# Side-chain choices in an antibody against ribosomal protein bS6

Target, small ribosomal subunit protein bS6 from unclassified Candidatus Cloacimonadota: MIKDYELMIMYTPKLKPEEADLANEAALNQLKEAGAEIIKTDPWGKRMLAYPIDKLQEAYYYVNYLKLDSLAVKDIQASFNINEKMIRHMFVALDSK

Starting antibody Fv: VH: QVQLQESGPGLVKPSETLSLTCTVSGSSRSIKSVHWVRQPPGKGLEGLGVIYSGGSKDYNSALMSRVTISKDNSKSQVSLKMSSLTAADTAVYYCARVEGIFQTAVWGQGTTVTVSS VL: DIQMTQSPSSLSASLGDRVTISCSASQGISYLLNWYQQKPDGTVKLLIYYASKLQSGVPSRFSGSGSGTDYTLTISSLQPEDIATYYCQQYYGSPYTFGGGTKLEIK

This is the structural model for those sequences.
């Protein structure tokens, strides 16, 4: 079942800005291999976290908008969970109200 | 059960355009991601580009000005076009069907292309 | 581009030997790596996907391991049909790139 998603990904602040861009490009490639249609990507830059994650207080934020079969999300999350450049990710299904 | 078959001319002249077709059989009508890969004689494998199941494409940056990949879901076919051929483009050309982020892949047998006057 | 450095470029081993082939990426690729076998006739087949998962129909003497930048293909007991050239390929970043290959011969 194809749904519209907002996918937020947070990358380690240890990367340079261009390295964070490349890391998100790699994530988009994995999404496309899983059948996603990428609508747009909104880079938020390096931001302070409200709470530390793994003792980090900053992260690079990318918000990606995409169409994806909901059945593919589990495998994508498994790959993202072991990605050492990603601190966190979150899929939010969009409601077209 | 999935099988891929490359087809096209075996001999082409320099400066012409190469046109290859990859036919995917033994699967549903929708084409998963298809990659094109070539191997010059005595050399290693070189990726040329990919067309994803959603229709978007990525190309090898060194070749992107000369390479176009397209698909026809109704015929279960993916095409490669490469312009401005030189002798350096002589190679075996493969297509490979790739599925999912774990990229299980099935390769075609390859087709030999010789660029010679 | 992510550079894949494969070693050795060629290898001679005896039947029954354990063979190890290495592949190193210019940056971390998060297990997004396949191992391919190319027979002398040019036929290419997938052996290992996602760094360590055995493709269906591939003999269990083949295994893959590694993490980060460093990955390994192992053949536990070399057989005559394993004469081939072996390639790693990363699919973490576009363009997807291959190692230079390891030509395996039987002594």

The site spans two helical stretches of the target, Leu22 to Ala34 and Asp75 to Ile82, with adjoining loops. Initially, heavy-chain Ser33, His35 and Gln103 and light-chain Tyr96 hydrogen bond to target Glu33, while heavy-chain Ile101 lies against target Gln30, Ala34, Asp75 and Ile76.

Structures and the interface scores behind each outcome are computed predictions, not measurements. Each variant is compared with its parent, the best design so far. Numbering is sequential along each chain.

## Light-chain tyrosine 91 to arginine

What does a positive charge do in CDR-L3?

Result: The variant ranks better and becomes the parent. Tyr91 has no steady target contact, whereas Arg91 forms a salt bridge with target Glu33, probably helping to offset that buried charge.

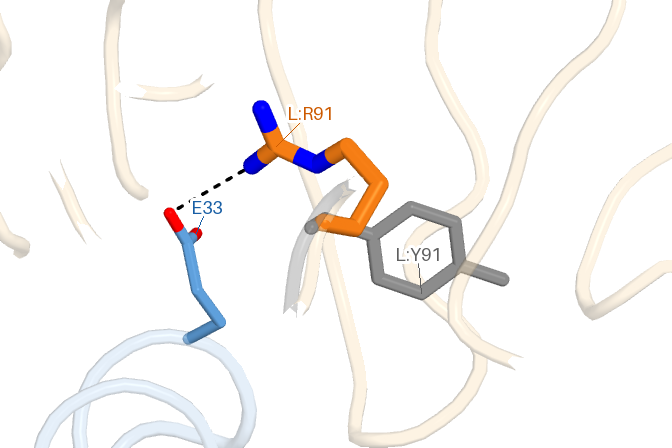
Light-chain tyrosine 91 to arginine beside target Glu33, with the old side chain gray, the new orange and the target blue. The close-ups each come from a single predicted structure, whose polar contacts are dashed; the description keeps to bonds found in a majority of the models.

## Heavy-chain tyrosine 52 to glutamate and serine 53 to leucine

How does CDR-H2 take these substitutions?

Result: The pair is far inferior by the score. In the parent, Tyr52 rests on target Lys32 and Glu33, and Ser53 grazes Lys32 and Gly35. The variant cannot be placed reliably, so repulsion between Glu52 and target Glu33 is only a possibility.

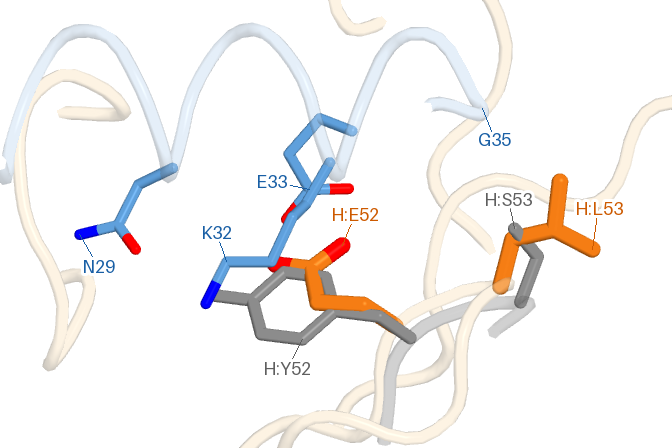
Heavy-chain Glu52 and Leu53, laid onto the parent's pose, near target Asn29, Lys32, Glu33 and Gly35.

## Heavy-chain valine 98 to glutamine, light-chain arginine 91 to tyrosine

Can a neutral donor in CDR-H3 replace the arginine?

Result: This variant ranks worse. Gln98 adds a hydrogen bond to target Glu33, which Val98 only packs against. However, the salt bridge disappears, as do bonds to Glu33 from heavy-chain His35 and the Gly100 backbone.

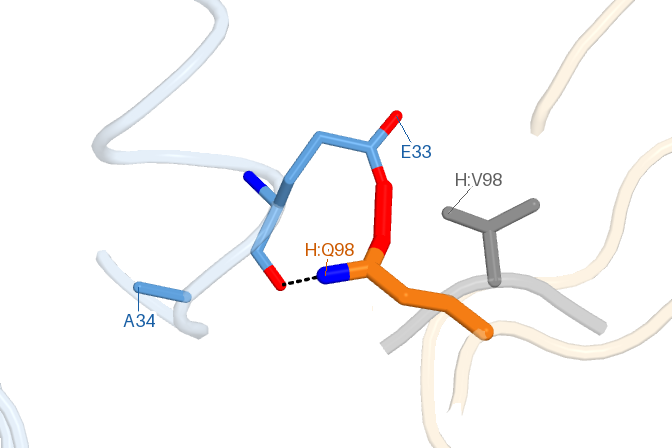
Heavy-chain valine 98 to glutamine, with target Glu33 and Ala34.

## Heavy-chain glutamine 103 to proline

How does proline fare in CDR-H3?

Result: It is predicted to destabilize the complex greatly. Gln103 packs against target Glu33, while Pro103 makes no lasting contact. Proline also constrains the backbone, which may disturb the loop.

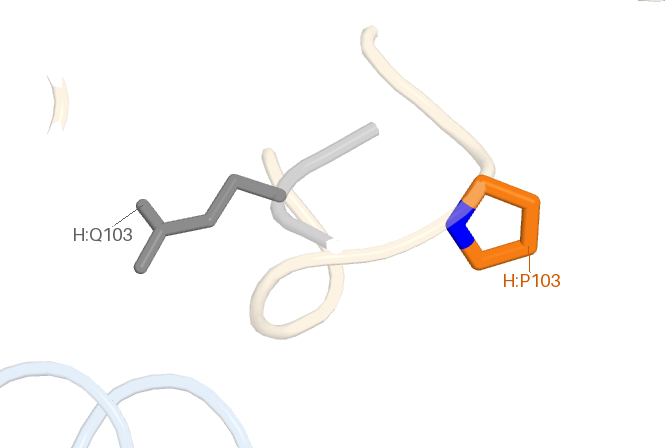
Heavy-chain glutamine 103 to proline, the old binder laid onto the new pose, with no target residue near enough to draw.

## Heavy-chain histidine 35 to glycine, light-chain serine 94 to glycine

What follows from removing these side chains?

Result: Affinity is expected to fall sharply, and the model finds no dependable arrangement. His35 in CDR-H1 bonds to target Glu33, whereas Ser94 in CDR-L3 only brushes target Asn29. The histidine seems the likelier loss, though neither is tested alone.

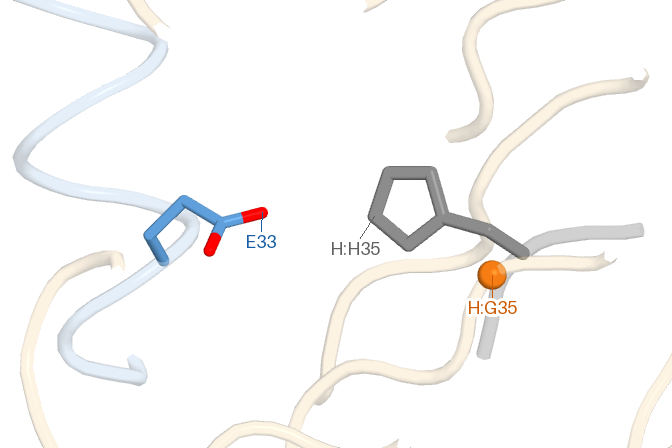
Heavy-chain histidine 35 to glycine, with target Glu33.

## Heavy-chain glutamine 103 to asparagine

What does a shorter amide do?

Result: The variant is inferior by the score. Asn103 no longer packs on target Glu33, and heavy-chain Gly100 loses its backbone bond to that residue. A new contact between heavy-chain Phe102 and target Ser79 apparently does not compensate.

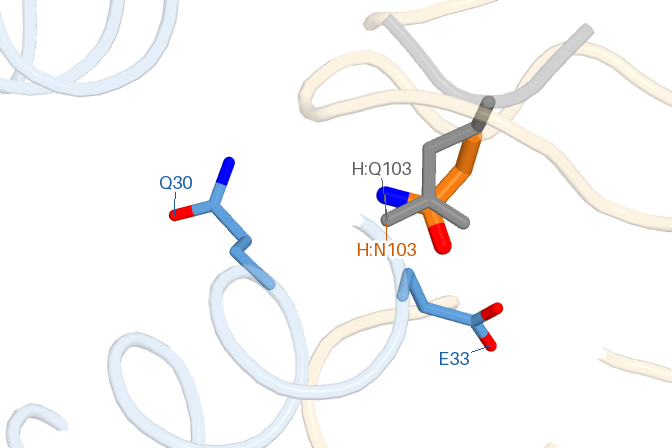
Heavy-chain glutamine 103 to asparagine, with target Gln30 and Glu33.

## Heavy-chain tyrosine 52 to tryptophan, light-chain glycine 28 to alanine

How do larger residues in CDR-H2 and CDR-L1 fare?

Result: Together they rank worse. Trp52 keeps tyrosine's contacts and adds target Asn29. Ala28 makes a backbone hydrogen bond to target Lys85, which Gly28 only skims. These gains leave the decline unexplained.

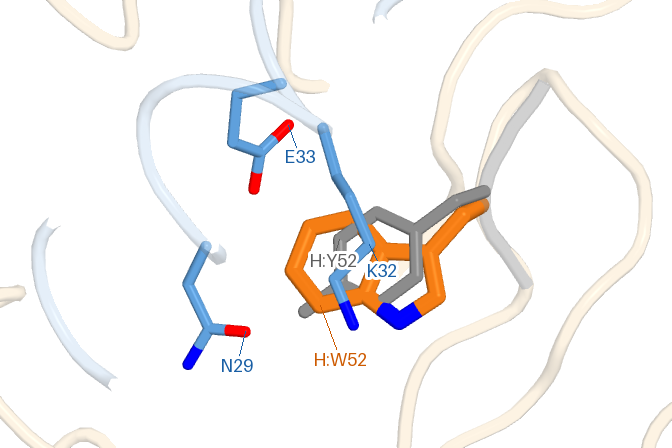
Heavy-chain tyrosine 52 to tryptophan, with target Asn29, Lys32 and Glu33.

## Heavy-chain serine 33 to arginine

What does another positive charge near target Glu33 do?

Result: A large drop in affinity is expected. Ser33 in CDR-H1 hydrogen bonds to Glu33, but with arginine the docking is uncertain. The long side chain probably lacks room, despite its complementary charge.

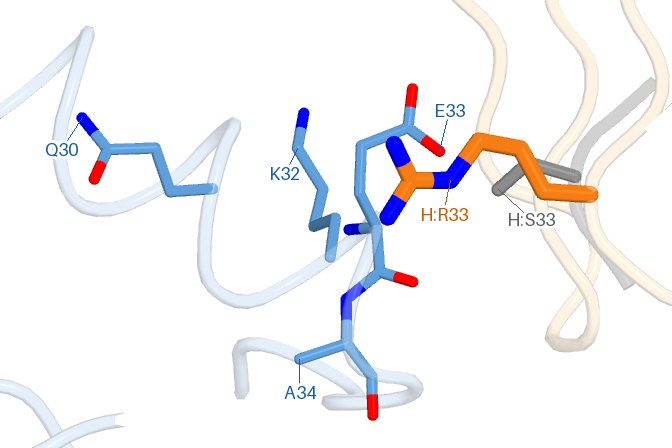
Heavy-chain serine 33 to arginine, laid onto the parent's pose, with target Gln30, Lys32, Glu33 and Ala34.

## Heavy-chain tyrosine 52 to tryptophan, light-chain glycine 93 to leucine

How does tryptophan fare alongside a CDR-L3 substitution?

Result: The pair is predicted to stabilize the complex and is carried forward. Trp52 again reaches target Asn29 and now also hydrogen bonds to Glu33. Gly93 hardly meets target Asn29, whereas Leu93 covers Leu22, Glu25 and Ala26. Given tryptophan's earlier showing, this nonpolar packing on the helix may be the main gain.

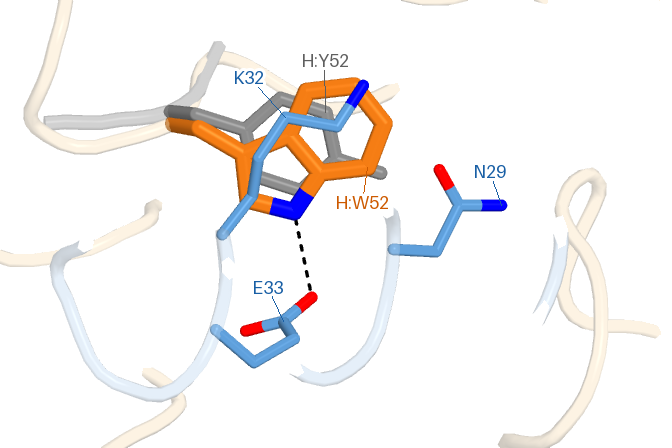
Heavy-chain tyrosine 52 to tryptophan, beside target Asn29, Lys32 and Glu33.

## Heavy-chain phenylalanine 102 to valine, light-chain serine 94 to aspartate

What happens when both CDR3 loops change?

Result: The variant ranks far worse, with no trustworthy placement. The parent's Phe102 lies against target Asp75, and Ser94 is at the edge of Asn29. Either the missing ring or the added charge could be responsible.

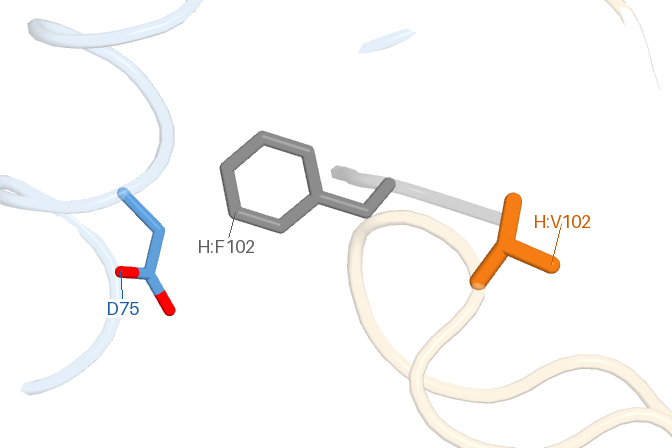
Heavy-chain phenylalanine 102 to valine, with target Asp75.

## Light-chain leucine 32 to tyrosine and tyrosine 50 to phenylalanine

What if CDR-L1 gains a hydroxyl and CDR-L2 loses one?

Result: This is far superior by the score and becomes the parent. Tyr32 retains leucine's packing on target Gln30 and adds hydrogen bonds to Gln30 and Ser79. Phe50 gives up tyrosine's bond to Ser79 but packs on Ser79 and Ile82. Light-chain Tyr92 and Ser94 also gain backbone bonds to target Gln30 and Asn29, respectively. The two rings seem complementary, but their shares cannot be separated.

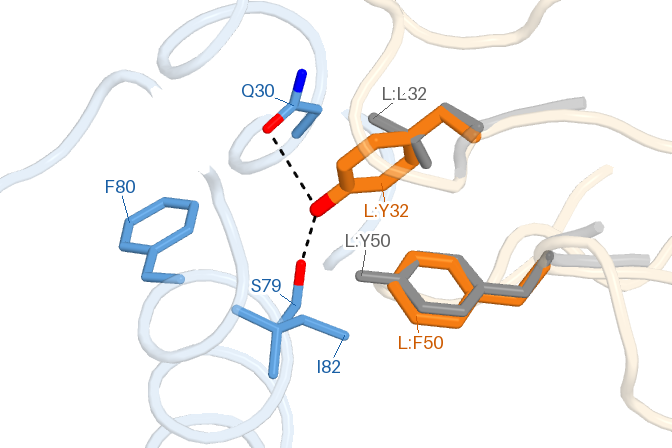
Light-chain tyrosine 50 to phenylalanine and leucine 32 to tyrosine, with target Gln30, Ser79, Phe80 and Ile82.

## Heavy-chain tryptophan 52 to tyrosine and glutamine 103 to aspartate

How does restoring tyrosine combine with an acid in CDR-H3?

Result: The ranking is about level, and the parent stays. Tyr52 loses the contact with target Asn29 and the bond to Glu33, and Asp103 loses its packing on Glu33. A salt bridge from heavy-chain Asp58 to target Lys32 may compensate. The contacts do not settle why aspartate is tolerated here when asparagine earlier is not.

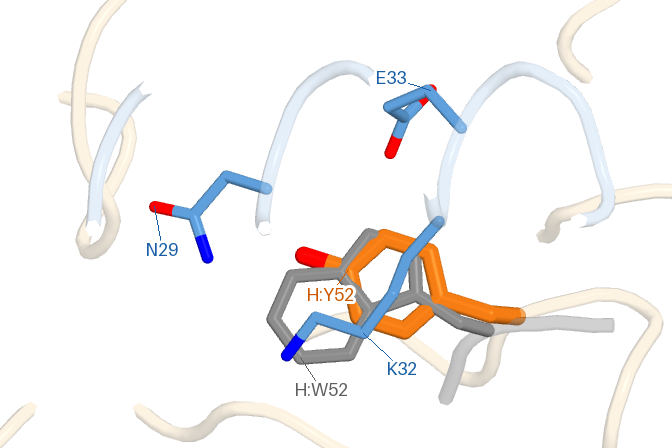
Heavy-chain tryptophan 52 to tyrosine, with target Asn29, Lys32 and Glu33.

## Heavy-chain phenylalanine 102 to glutamine, light-chain tyrosine 32 to isoleucine

What is the effect of replacing these rings?

Result: The pair is predicted to destabilize the complex severely. Gln102 loses contact with target Asp75. Ile32 still touches target Gln30 but has no hydroxyl to bond with it or Ser79. Heavy-chain His35 and Trp52 also lose their bonds to target Glu33.

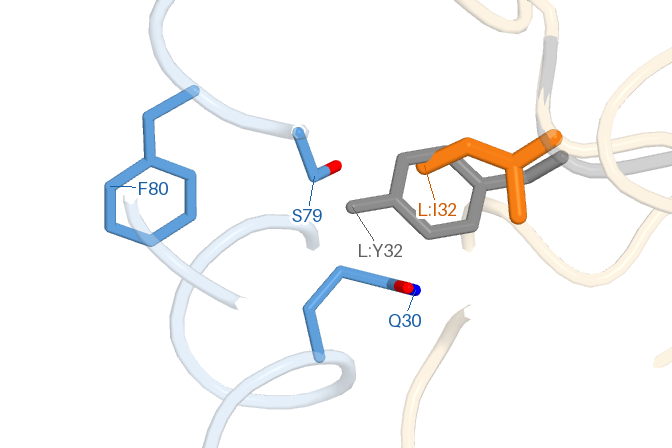
Light-chain tyrosine 32 to isoleucine, with target Gln30, Ser79 and Phe80.

## Heavy-chain serine 53 to lysine, light-chain tyrosine 32 to methionine

How do long, flexible side chains fare?

Result: They are expected to reduce affinity greatly. Lys53 packs on target Gly35, which serine only grazes. Met32 keeps the packing on target Gln30 but forfeits tyrosine's hydrogen bonds, and the same heavy-chain bonds to Glu33 vanish. The repeated pattern suggests that Tyr32 matters, although neither variant isolates it.

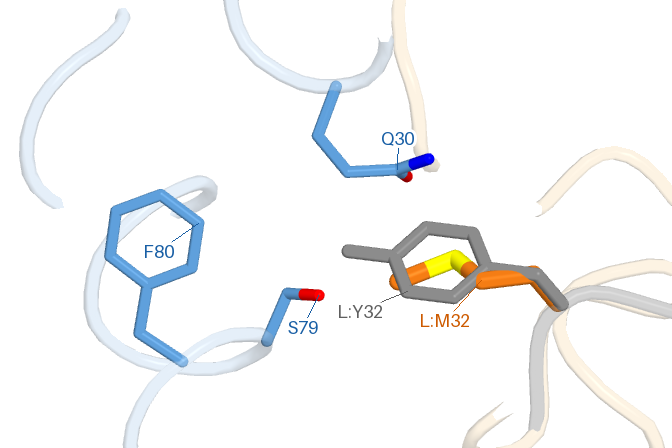
Light-chain tyrosine 32 to methionine, with target Gln30, Ser79 and Phe80.

## Heavy-chain isoleucine 101 to valine, light-chain phenylalanine 50 to isoleucine

What do smaller hydrophobic residues do?

Result: The variant ranks worse. Val101 only skims the target patch around Ala34, Asp75 and Ile76 that isoleucine fills. Ile50 loses target Ser79 and scarcely reaches Ile82. Several hydrogen bonds to target Glu33 also go, consistent with a looser fit.

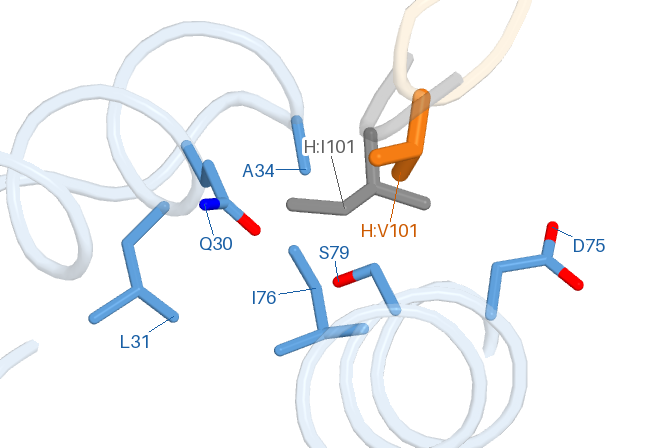
Heavy-chain isoleucine 101 to valine, with target Gln30, Leu31, Ala34, Asp75, Ile76 and Ser79.

## Heavy-chain tryptophan 52 to tyrosine, light-chain leucine 93 to tyrosine

How does tyrosine serve at both positions?

Result: Expected affinity is essentially unchanged, so the parent is kept. Tyr52 again gives up target Asn29 and the Glu33 bond. Tyr93 covers target Glu25 and Ala26, as the parent's leucine does, and also reaches Leu22. Both positions appear to allow some choice of bulky residue.

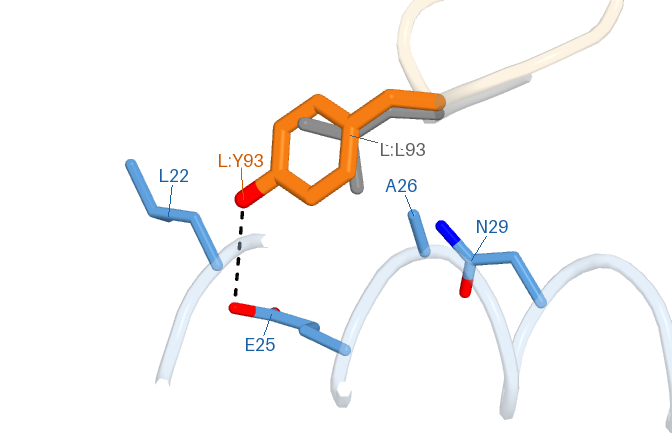
Light-chain leucine 93 to tyrosine, with target Leu22, Glu25, Ala26 and Asn29.

## The final design

The best design carries heavy-chain Trp52 and light-chain Tyr32, Phe50, Arg91 and Leu93. It ranks far better than the start, with a confidently predicted interface.

Final sequence: VH: QVQLQESGPGLVKPSETLSLTCTVSGSSRSIKSVHWVRQPPGKGLEGLGVIWSGGSKDYNSALMSRVTISKDNSKSQVSLKMSSLTAADTAVYYCARVEGIFQTAVWGQGTTVTVSS VL: DIQMTQSPSSLSASLGDRVTISCSASQGISYYLNWYQQKPDGTVKLLIYFASKLQSGVPSRFSGSGSGTDYTLTISSLQPEDIATYYCQQRYLSPYTFGGGTKLEIK

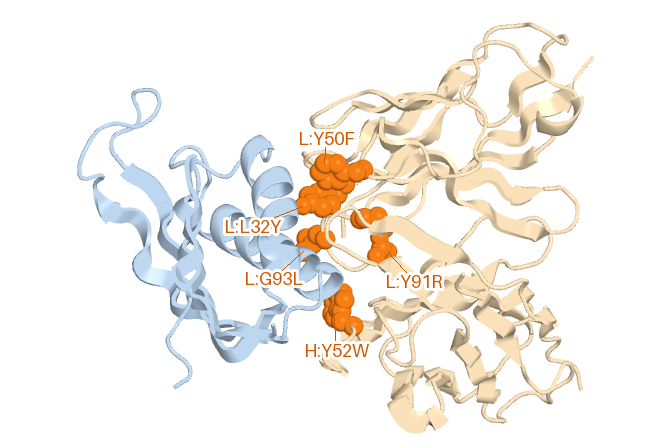
The final complex, target pale blue and binder pale orange, with side chains that differ from the start as orange spheres.

## What this target wants

The predictions favor surrounding target Glu33 with a salt bridge from light-chain Arg91 and hydrogen bonds from heavy-chain Ser33 and His35 and light-chain Tyr96. Target Gln30 and Ser79 suit a ring with a hydroxyl, as light-chain Tyr32 provides.

Around these polar contacts, they favor ample packing: heavy-chain Ile101 and Phe102 near target Asp75, light-chain Phe50 on target Ile82, leucine or tyrosine at light-chain 93 over target Glu25 and Ala26, and tryptophan or tyrosine at heavy-chain 52.

They disfavor arginine at heavy-chain 33 and proline or asparagine at heavy-chain 103. On evidence from paired substitutions only, they also disfavor removing heavy-chain His35, shrinking heavy-chain Ile101, or replacing the interface rings with nonaromatic side chains.